# Fitting a minibinder to a Streptomyces acetyltransferase

A protein surface that mixes aromatic rings, charged side chains and an exposed strand edge poses several chemical problems at once. A partner must cover the nonpolar groups, pair with the backbone and compensate any polar group that it separates from water. An acetyltransferase from Streptomyces presented such a site to a 64-residue minibinder made of one helix and four strands.

Target sequence: MLIDVHADAYADQMDDPFHQRFAWFVDHWTGMDGFSCVVAYDEDEPVGFAYGAPLAPGREWWRSTAYEPNNGYSSTYAVSEVVVRPGWRKRGISERLHEALLKERAEDLAVLLVDVTHPKVQELYESWGYAKVGEQQPFADSPVYAVMVKGLRS

Starting binder: LIKIERKTKEEAKKILKAMEKVLRGMGVKEIKIREKEEDGLTIVELQKIFDDDSIHSVVIPYEN

Predicted structure:
């Protein structure tokens, strides 16, 4: 006589690890001191974005390398993502997003990570003034990343 | 014409969360978070895994 009452509420409320991890990711970055974000629009439609935050002293990504910044010139802004929708790529939008992101930064350096198997991406960042200072592989099954640094003070 | 606008934290939170669908449409099938302790620092790696199994990762040094 029992009726199965299971499943449909759980299906609607099922925790999607992608959704939860992405929400954590967004909350983590937007909650960082000094977080900044720029968005590119075609009229009212977002077509790309860039964001990042400064890294606390002692937490800079270049510390895993042999790079030695000038004494006293080591404050660092981490560029987390520069994303342009596929249909909008190759129009200079990523460069404009990156420039706008860094325009008002007070830090001495910007830092980012680039998968070493993507040499055209590395060349793009080199054209923006970044230089590779080392590599890191956070976990054994991670890609190897080039650590790239750009001076923000002239 | 493309316009670039700086966003507040609150605006960015809304826009970035809305981009979940865009990430899936770009081929991101899975997100993993990995954590370890090294030299008294917590290191967090966030991996975006694409439909072709390629990986794009961000490493975040986490405050104690």
């Amino acid at each position: 006589m029992l009726i199965d009452v299971h499943a449909d509420a759980y299906a609607d409320q099922m925790d999607d690890p992608f959704h939860q991890r992405f929400a954590w990711f967004v909350d983590h970055w937007t909650g960082m001191d000094g977080f900044s974000c720029v968005v590119a629009y075609d009229e009212d439609e977002p077509v790309g974005f860039a964001y990042g935050a400064p890294l606390a002293p002692g937490r800079e990504w270049w510390r895993s390398t042999a790079y030695e910044p000038n004494n006293g010139y080591s404050s660092t802004y981490a560029v987390s993502e520069v994303v342009v929708r596929p249909g909008w790529r190759k129009r200079g939008i990523s460069e404009r997003l990156h420039e706008a992101l860094l325009k008002e930064r007070a830090e001495d350096l910007a830092v980012l990570l680039v998968d070493v198997t993507h040499p055209k991406v590395q060349e793009l960042y080199e054209s923006w003034g970044y230089a590779k200072v080392g590599e890191q592989q956070p976990f054994a099954d991670s890609p190897v990343y080039a650590v790239m640094v750009k001076g923000l003070r002239s | 014409l493309i316009k670039i606008e700086r966003k507040t934290k609150e605006e960015a939170k809304k826009i970035l969360k809305a981009m979940e669908k865009v990430l899936r449409g770009m081929g991101v099938k899975e997100i993993k978070i990995r954590e370890k302790e090294e030299d008294g620092l917590t290191i967090v790696e966030l991996q975006k895994i694409f439909d072709d199994d390629s990986i794009h990762s961000v490493v975040i040094p986490y405050e104690n």

All structures and binding changes described here were computational predictions, not experimental observations. Each variant was made from the best design so far, called the incumbent, and compared with it.

## The helix and the outer strands

A18L left the design an equally good binder in the prediction. Neither alanine nor leucine at this helix position kept a steady contact with the target, so the added nonpolar surface apparently found nothing to cover. The starting design remained the incumbent.

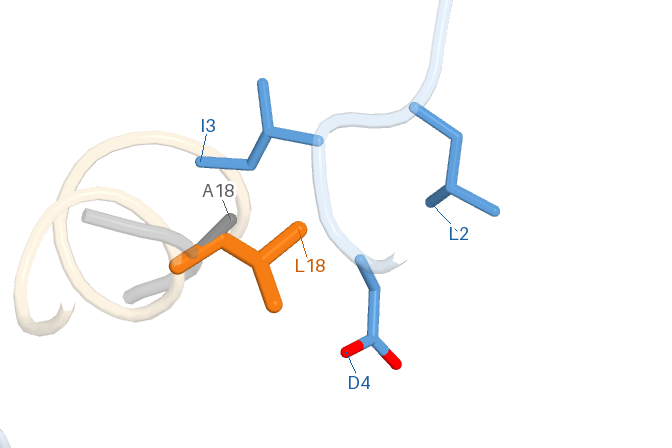
The binder's A18L swap, with the old side chain in gray, the new one in orange and target residues L2, I3 and D4 in blue. In every panel, a dashed line is a polar contact in that particular model; the text counts only contacts that most of the models share.

Computational assessment placed Y62S level with the incumbent. The strand 4 tyrosine had rested against target W24 and H28, whereas serine hydrogen-bonded to H28. The polar contact may have offset the lost ring packing, and the swap was not kept.

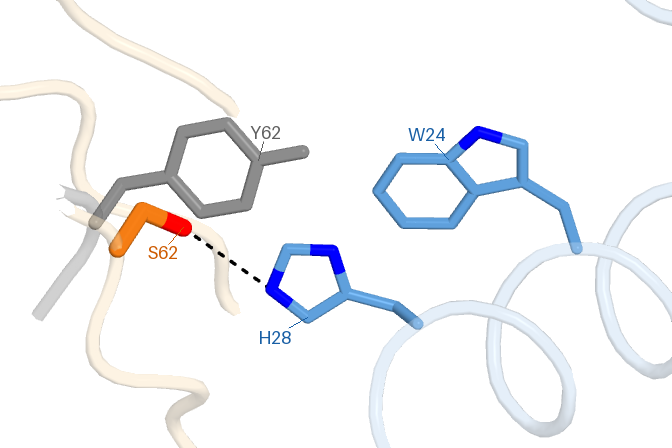
Y62S on the binder, with target W24 and H28.

With K7Y/M19L on the binder, predicted binding went up. In strand 1, tyrosine preserved the lysine's backbone pairing with target C37, its packing against target V39 and Y41, and its hydrogen bond to Y41. In the helix, leucine kept the methionine's contact with target F49 and also reached target F22.

Nearby, binder I15 gained target C37 and binder L16 gained target F22 and A23, while binder A12 and K13 lost contacts. Either a rigid ring on the strand or a branched side chain on the helix could have improved the fit, and this variant could not separate them. Both swaps entered the new incumbent.

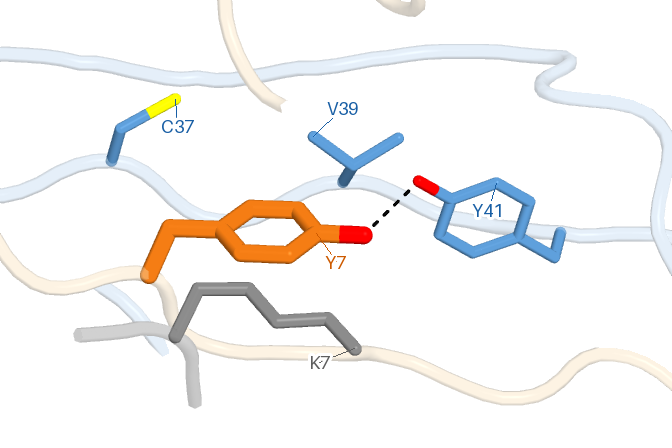
K7Y on the binder, with target C37, V39 and Y41.

## The sheet and the loop after the helix

Taking the incumbent as the baseline, V44I kept modelled affinity about the same. The strand 3 valine had no persistent target contact in that design, and the longer isoleucine reached target H28. An added contact did not by itself bring a gain, and valine stayed.

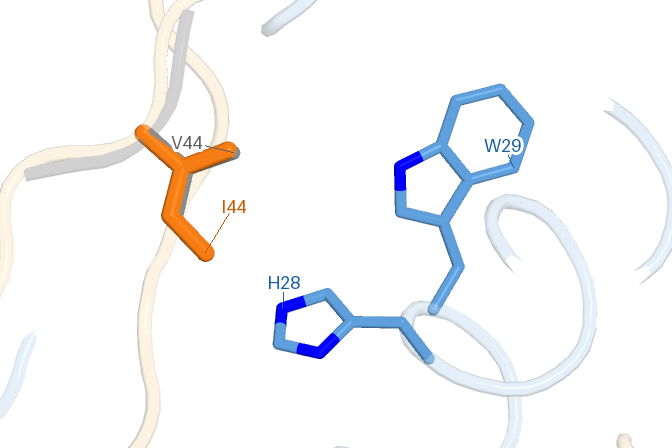
V44I on the binder, with target H28 and W29.

V28F was predicted to render the binder less potent at binding the target. Valine, in the loop after the helix, had lain against target F18. Phenylalanine found no steady partner, and the binder shifted, giving up the recent contacts of its I15 and L16 as others formed along the helix. The ring was probably too bulky for the valine's place, and it was discarded.

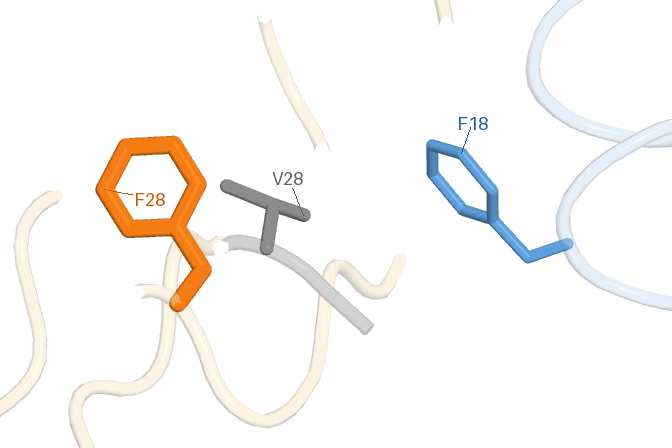
V28F on the binder, with target F18.

R34I/V58K left a binder of about equal predicted strength. In strand 2, isoleucine lost the arginine's salt bridge to target D141 and its packing against target F139. In strand 4, lysine stayed against target S80 and E81, as valine had, and added hydrogen bonds to the backbones of target S80 and L113. A loss and a gain may have cancelled, or neither may have mattered much. The pair was not carried forward.

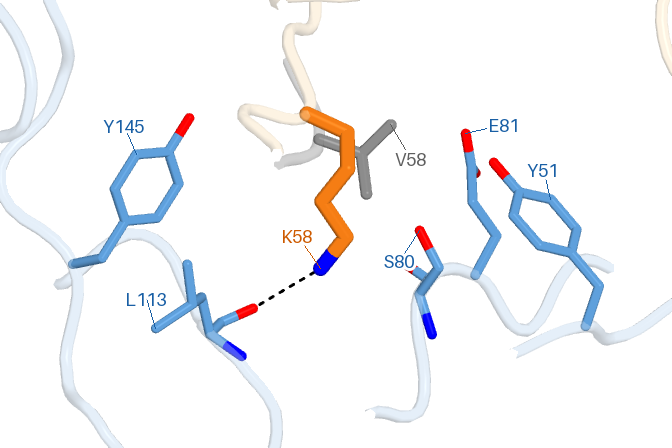
V58K on the binder, with target Y51, S80, E81, L113 and Y145.

## The helix face and the paired strand

The calculation placed E20K below the incumbent. This helix glutamate had nestled against target F18, H19 and F22 and hydrogen-bonded to H19, while lysine kept only the packing with H19. A carboxylate can accept a hydrogen bond from histidine and a charged lysine cannot, which may explain the decline along with the lost aromatic contacts. Glutamate was retained.

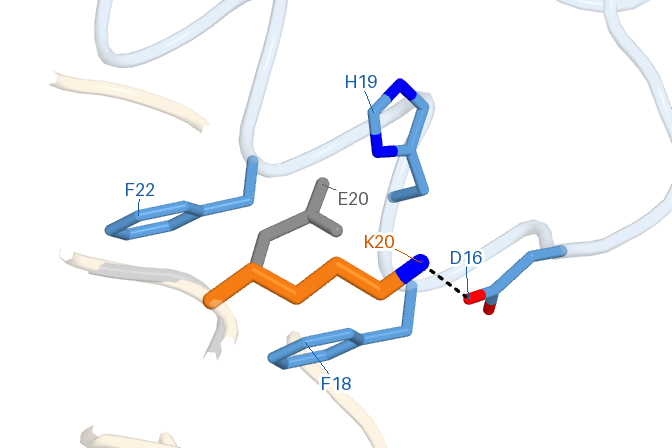
E20K on the binder, with target D16, F18, H19 and F22.

With E5D in place, computed binding was flat. Like glutamate, aspartate in strand 1 paired with the backbone of target V39 and lay against target Y41. Main-chain hydrogen bonds need no particular side-chain length, which probably made the shortening tolerable. The incumbent stood.

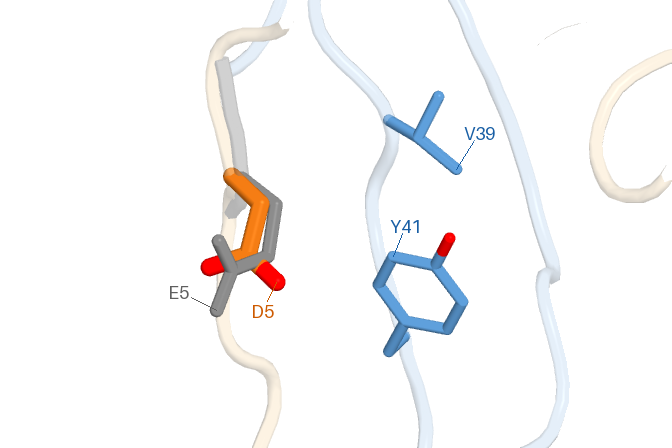
E5D on the binder, with target V39 and Y41.

Relative to the incumbent, L16F held predicted affinity at baseline. Phenylalanine on the helix touched the same target residues as leucine: H19, F22, A23 and V26. Elsewhere, gains such as a salt bridge from binder K9 to target D33 came with losses such as binder I15 against target C37. The patch seemed to accept a larger side chain without rewarding it, and leucine stayed.

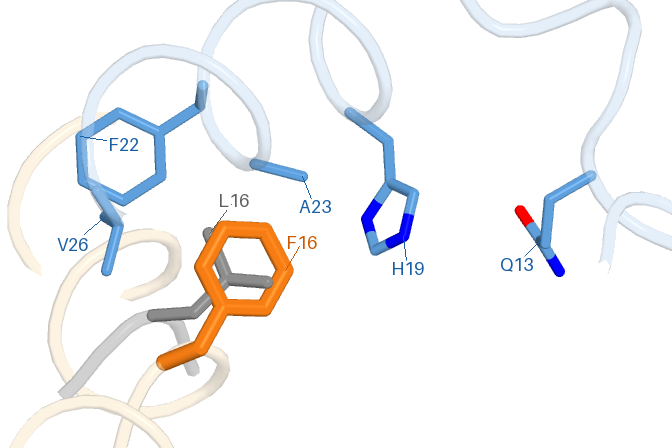
L16F on the binder, with target Q13, H19, F22, A23 and V26.

Y7L was expected to make the binder far less potent at binding than the incumbent. Leucine preserved strand 1's backbone pairing with target C37 and its contact with target V39, but lost both the packing and the hydrogen bond to target Y41. The helix contacts that had changed with K7Y/M19L also reverted. Lysine and tyrosine had each engaged target Y41, suggesting that this position needed reach and a polar tip, which leucine lacked. Tyrosine was kept.

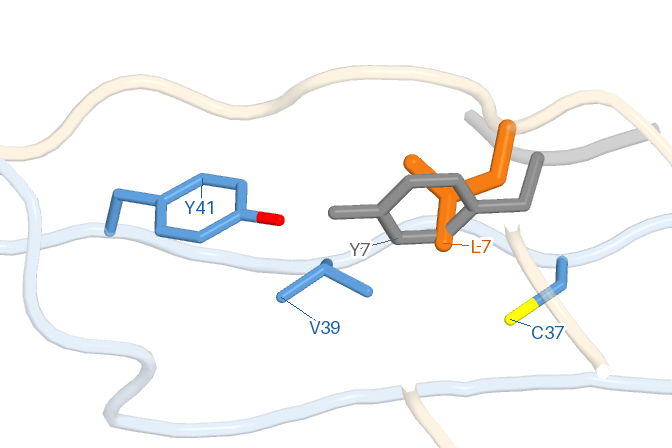
Y7L on the binder, with target C37, V39 and Y41.

## Along the target's aromatic helix

I31R left the design a weaker binder in the model. The strand 2 isoleucine had sat among target F18, R21 and F22, with a backbone hydrogen bond to R21. Arginine retained only the contact with target F18, and the binder moved on the surface. Placing a positive charge on a largely nonpolar patch, beside another arginine, was a plausible cause. The swap was dropped.

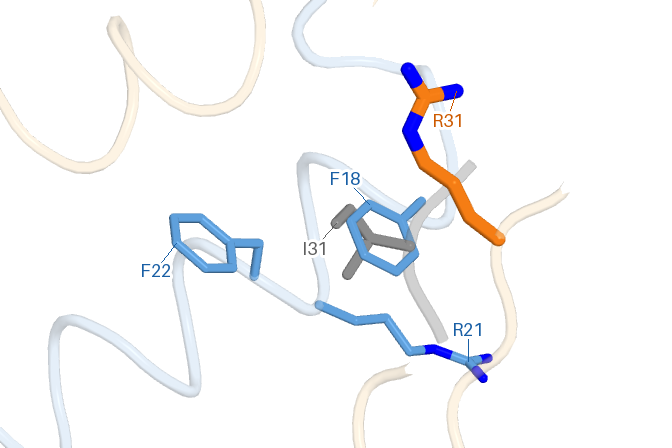
I31R on the binder, with target F18, R21 and F22.

Evaluation against the target put A12K above the incumbent in predicted binding. Alanine, early in the binder's helix, had only grazed target V26 and T30. Lysine was long enough to form a salt bridge with target D27, and binder K9 also paired with target D33, among other adjustments in the sheet. Matching these acidic residues with positive charges probably contributed to the gain. This variant became the incumbent.

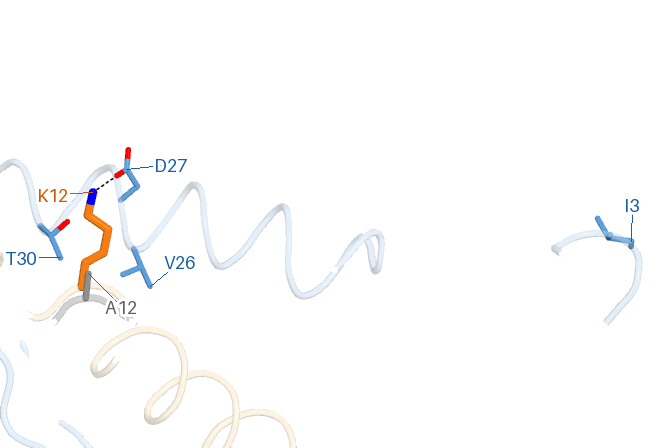
A12K on the binder, with target I3, V26, D27 and T30.

## The sheet's edges and the middle of the helix

With P61K on the binder, modelled binding rose. Proline in strand 4 had packed against target W61 and made a backbone hydrogen bond to it. Lysine kept the packing but hydrogen-bonded to target Q136 instead. Binder V44 and E63 also gained target W24 and A56, respectively, while binder L16 lost target V26. Lysine may have suited the site because its hydrocarbon stem could lie along a ring while its tip reached an amide. The swap was carried forward.

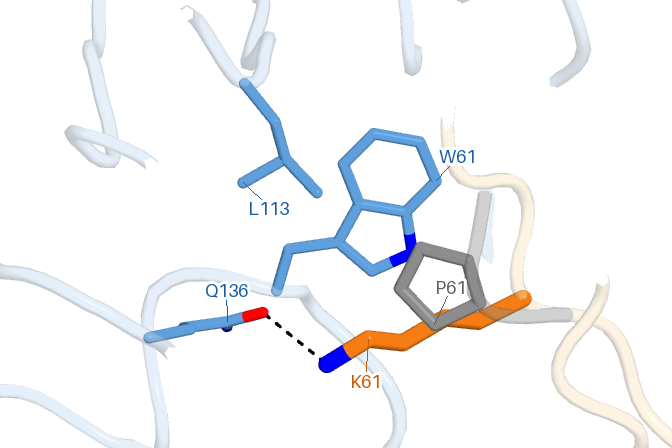
P61K on the binder, with target W61, L113 and Q136.

Against this new baseline, E35K left computed affinity essentially unchanged. Both residues at this strand 2 position leaned on target W24. The tolerance of a charge reversal suggested that the contact relied on the methylene groups they share. Glutamate stayed.

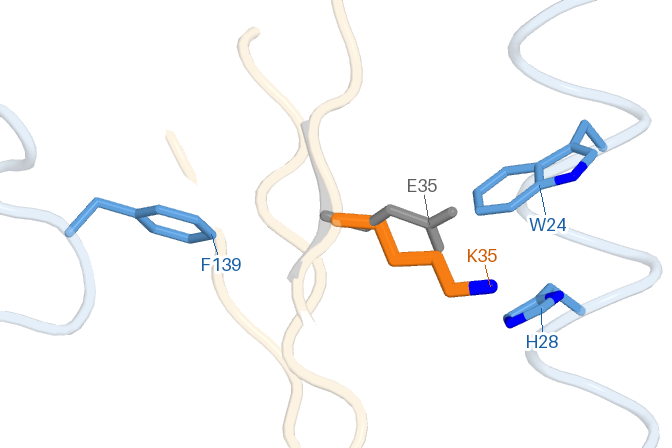
E35K on the binder, with target W24, H28 and F139.

K29F appeared, in the prediction, to make the binder less potent at binding the target. At the start of strand 2, lysine and phenylalanine alike only brushed target F18. Binder I2 gained target W88, while binder V44 and E63 lost target W24 and A56. These distant changes did not clearly explain the decline. The swap was set aside.

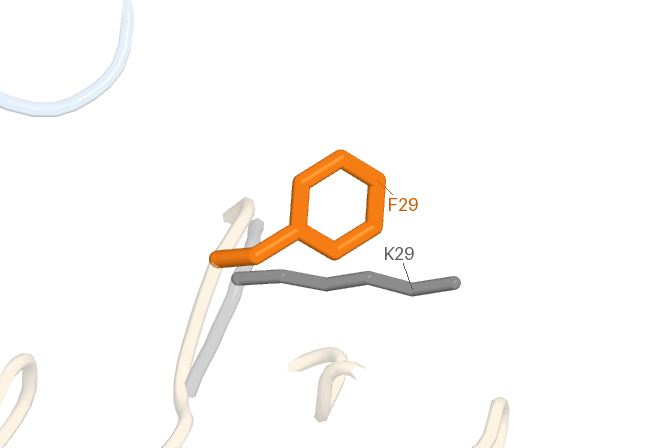
K29F on the binder, with no target residue close enough to be drawn.

L19M left a binder predicted to be as good as the incumbent. Restoring the original helix methionine preserved contact with target F22, C37, F49 and Y51, so either nonpolar side chain seemed to fill this pocket. The result pointed to K7Y as the likelier source of the earlier joint gain, although the reversal was made in a design that had since changed. Leucine was retained.

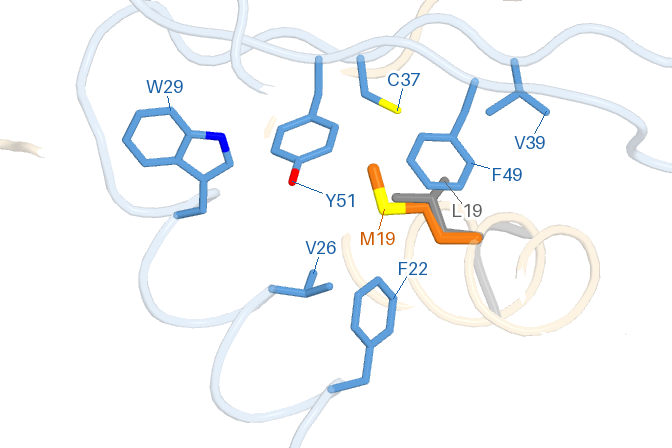
L19M on the binder, with target F22, V26, W29, C37, V39, F49 and Y51.

## The interface as a whole

The best design carried K7Y/A12K/M19L/P61K. Its predicted binding was far better than that of the starting design, and its interface was modelled with confidence.

Final binder: LIKIERYTKEEKKKILKALEKVLRGMGVKEIKIREKEEDGLTIVELQKIFDDDSIHSVVIKYEN

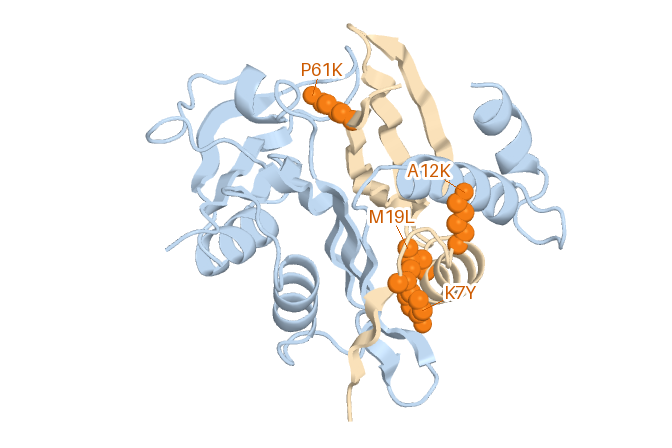
The whole final complex, with the target in pale blue, the binder in pale orange and the side chains that differ from the start as orange spheres.

The predictions favored a binder whose first strand paired with target C37, V39 and Y41 through the backbone at binder positions 7, 5 and 3. Position 7 did best with a tyrosine that could both pack against and hydrogen-bond to target Y41. The target's aromatic surface was best met by nonpolar binder residues: leucine or phenylalanine at 16, leucine or methionine at 19, a compact valine at 28 and isoleucine at 31. Around that core, the favored polar residues had specific partners, with binder E20 facing target H19, binder K12 facing target D27, and binder K61 reaching past target W61 to Q136.

The predictions gave no reward for extra bulk at binder positions 18 or 44. They argued against positive charge at 20 or 31, against phenylalanine at 28 or 29, and most strongly against a leucine at 7 that fell short of target Y41.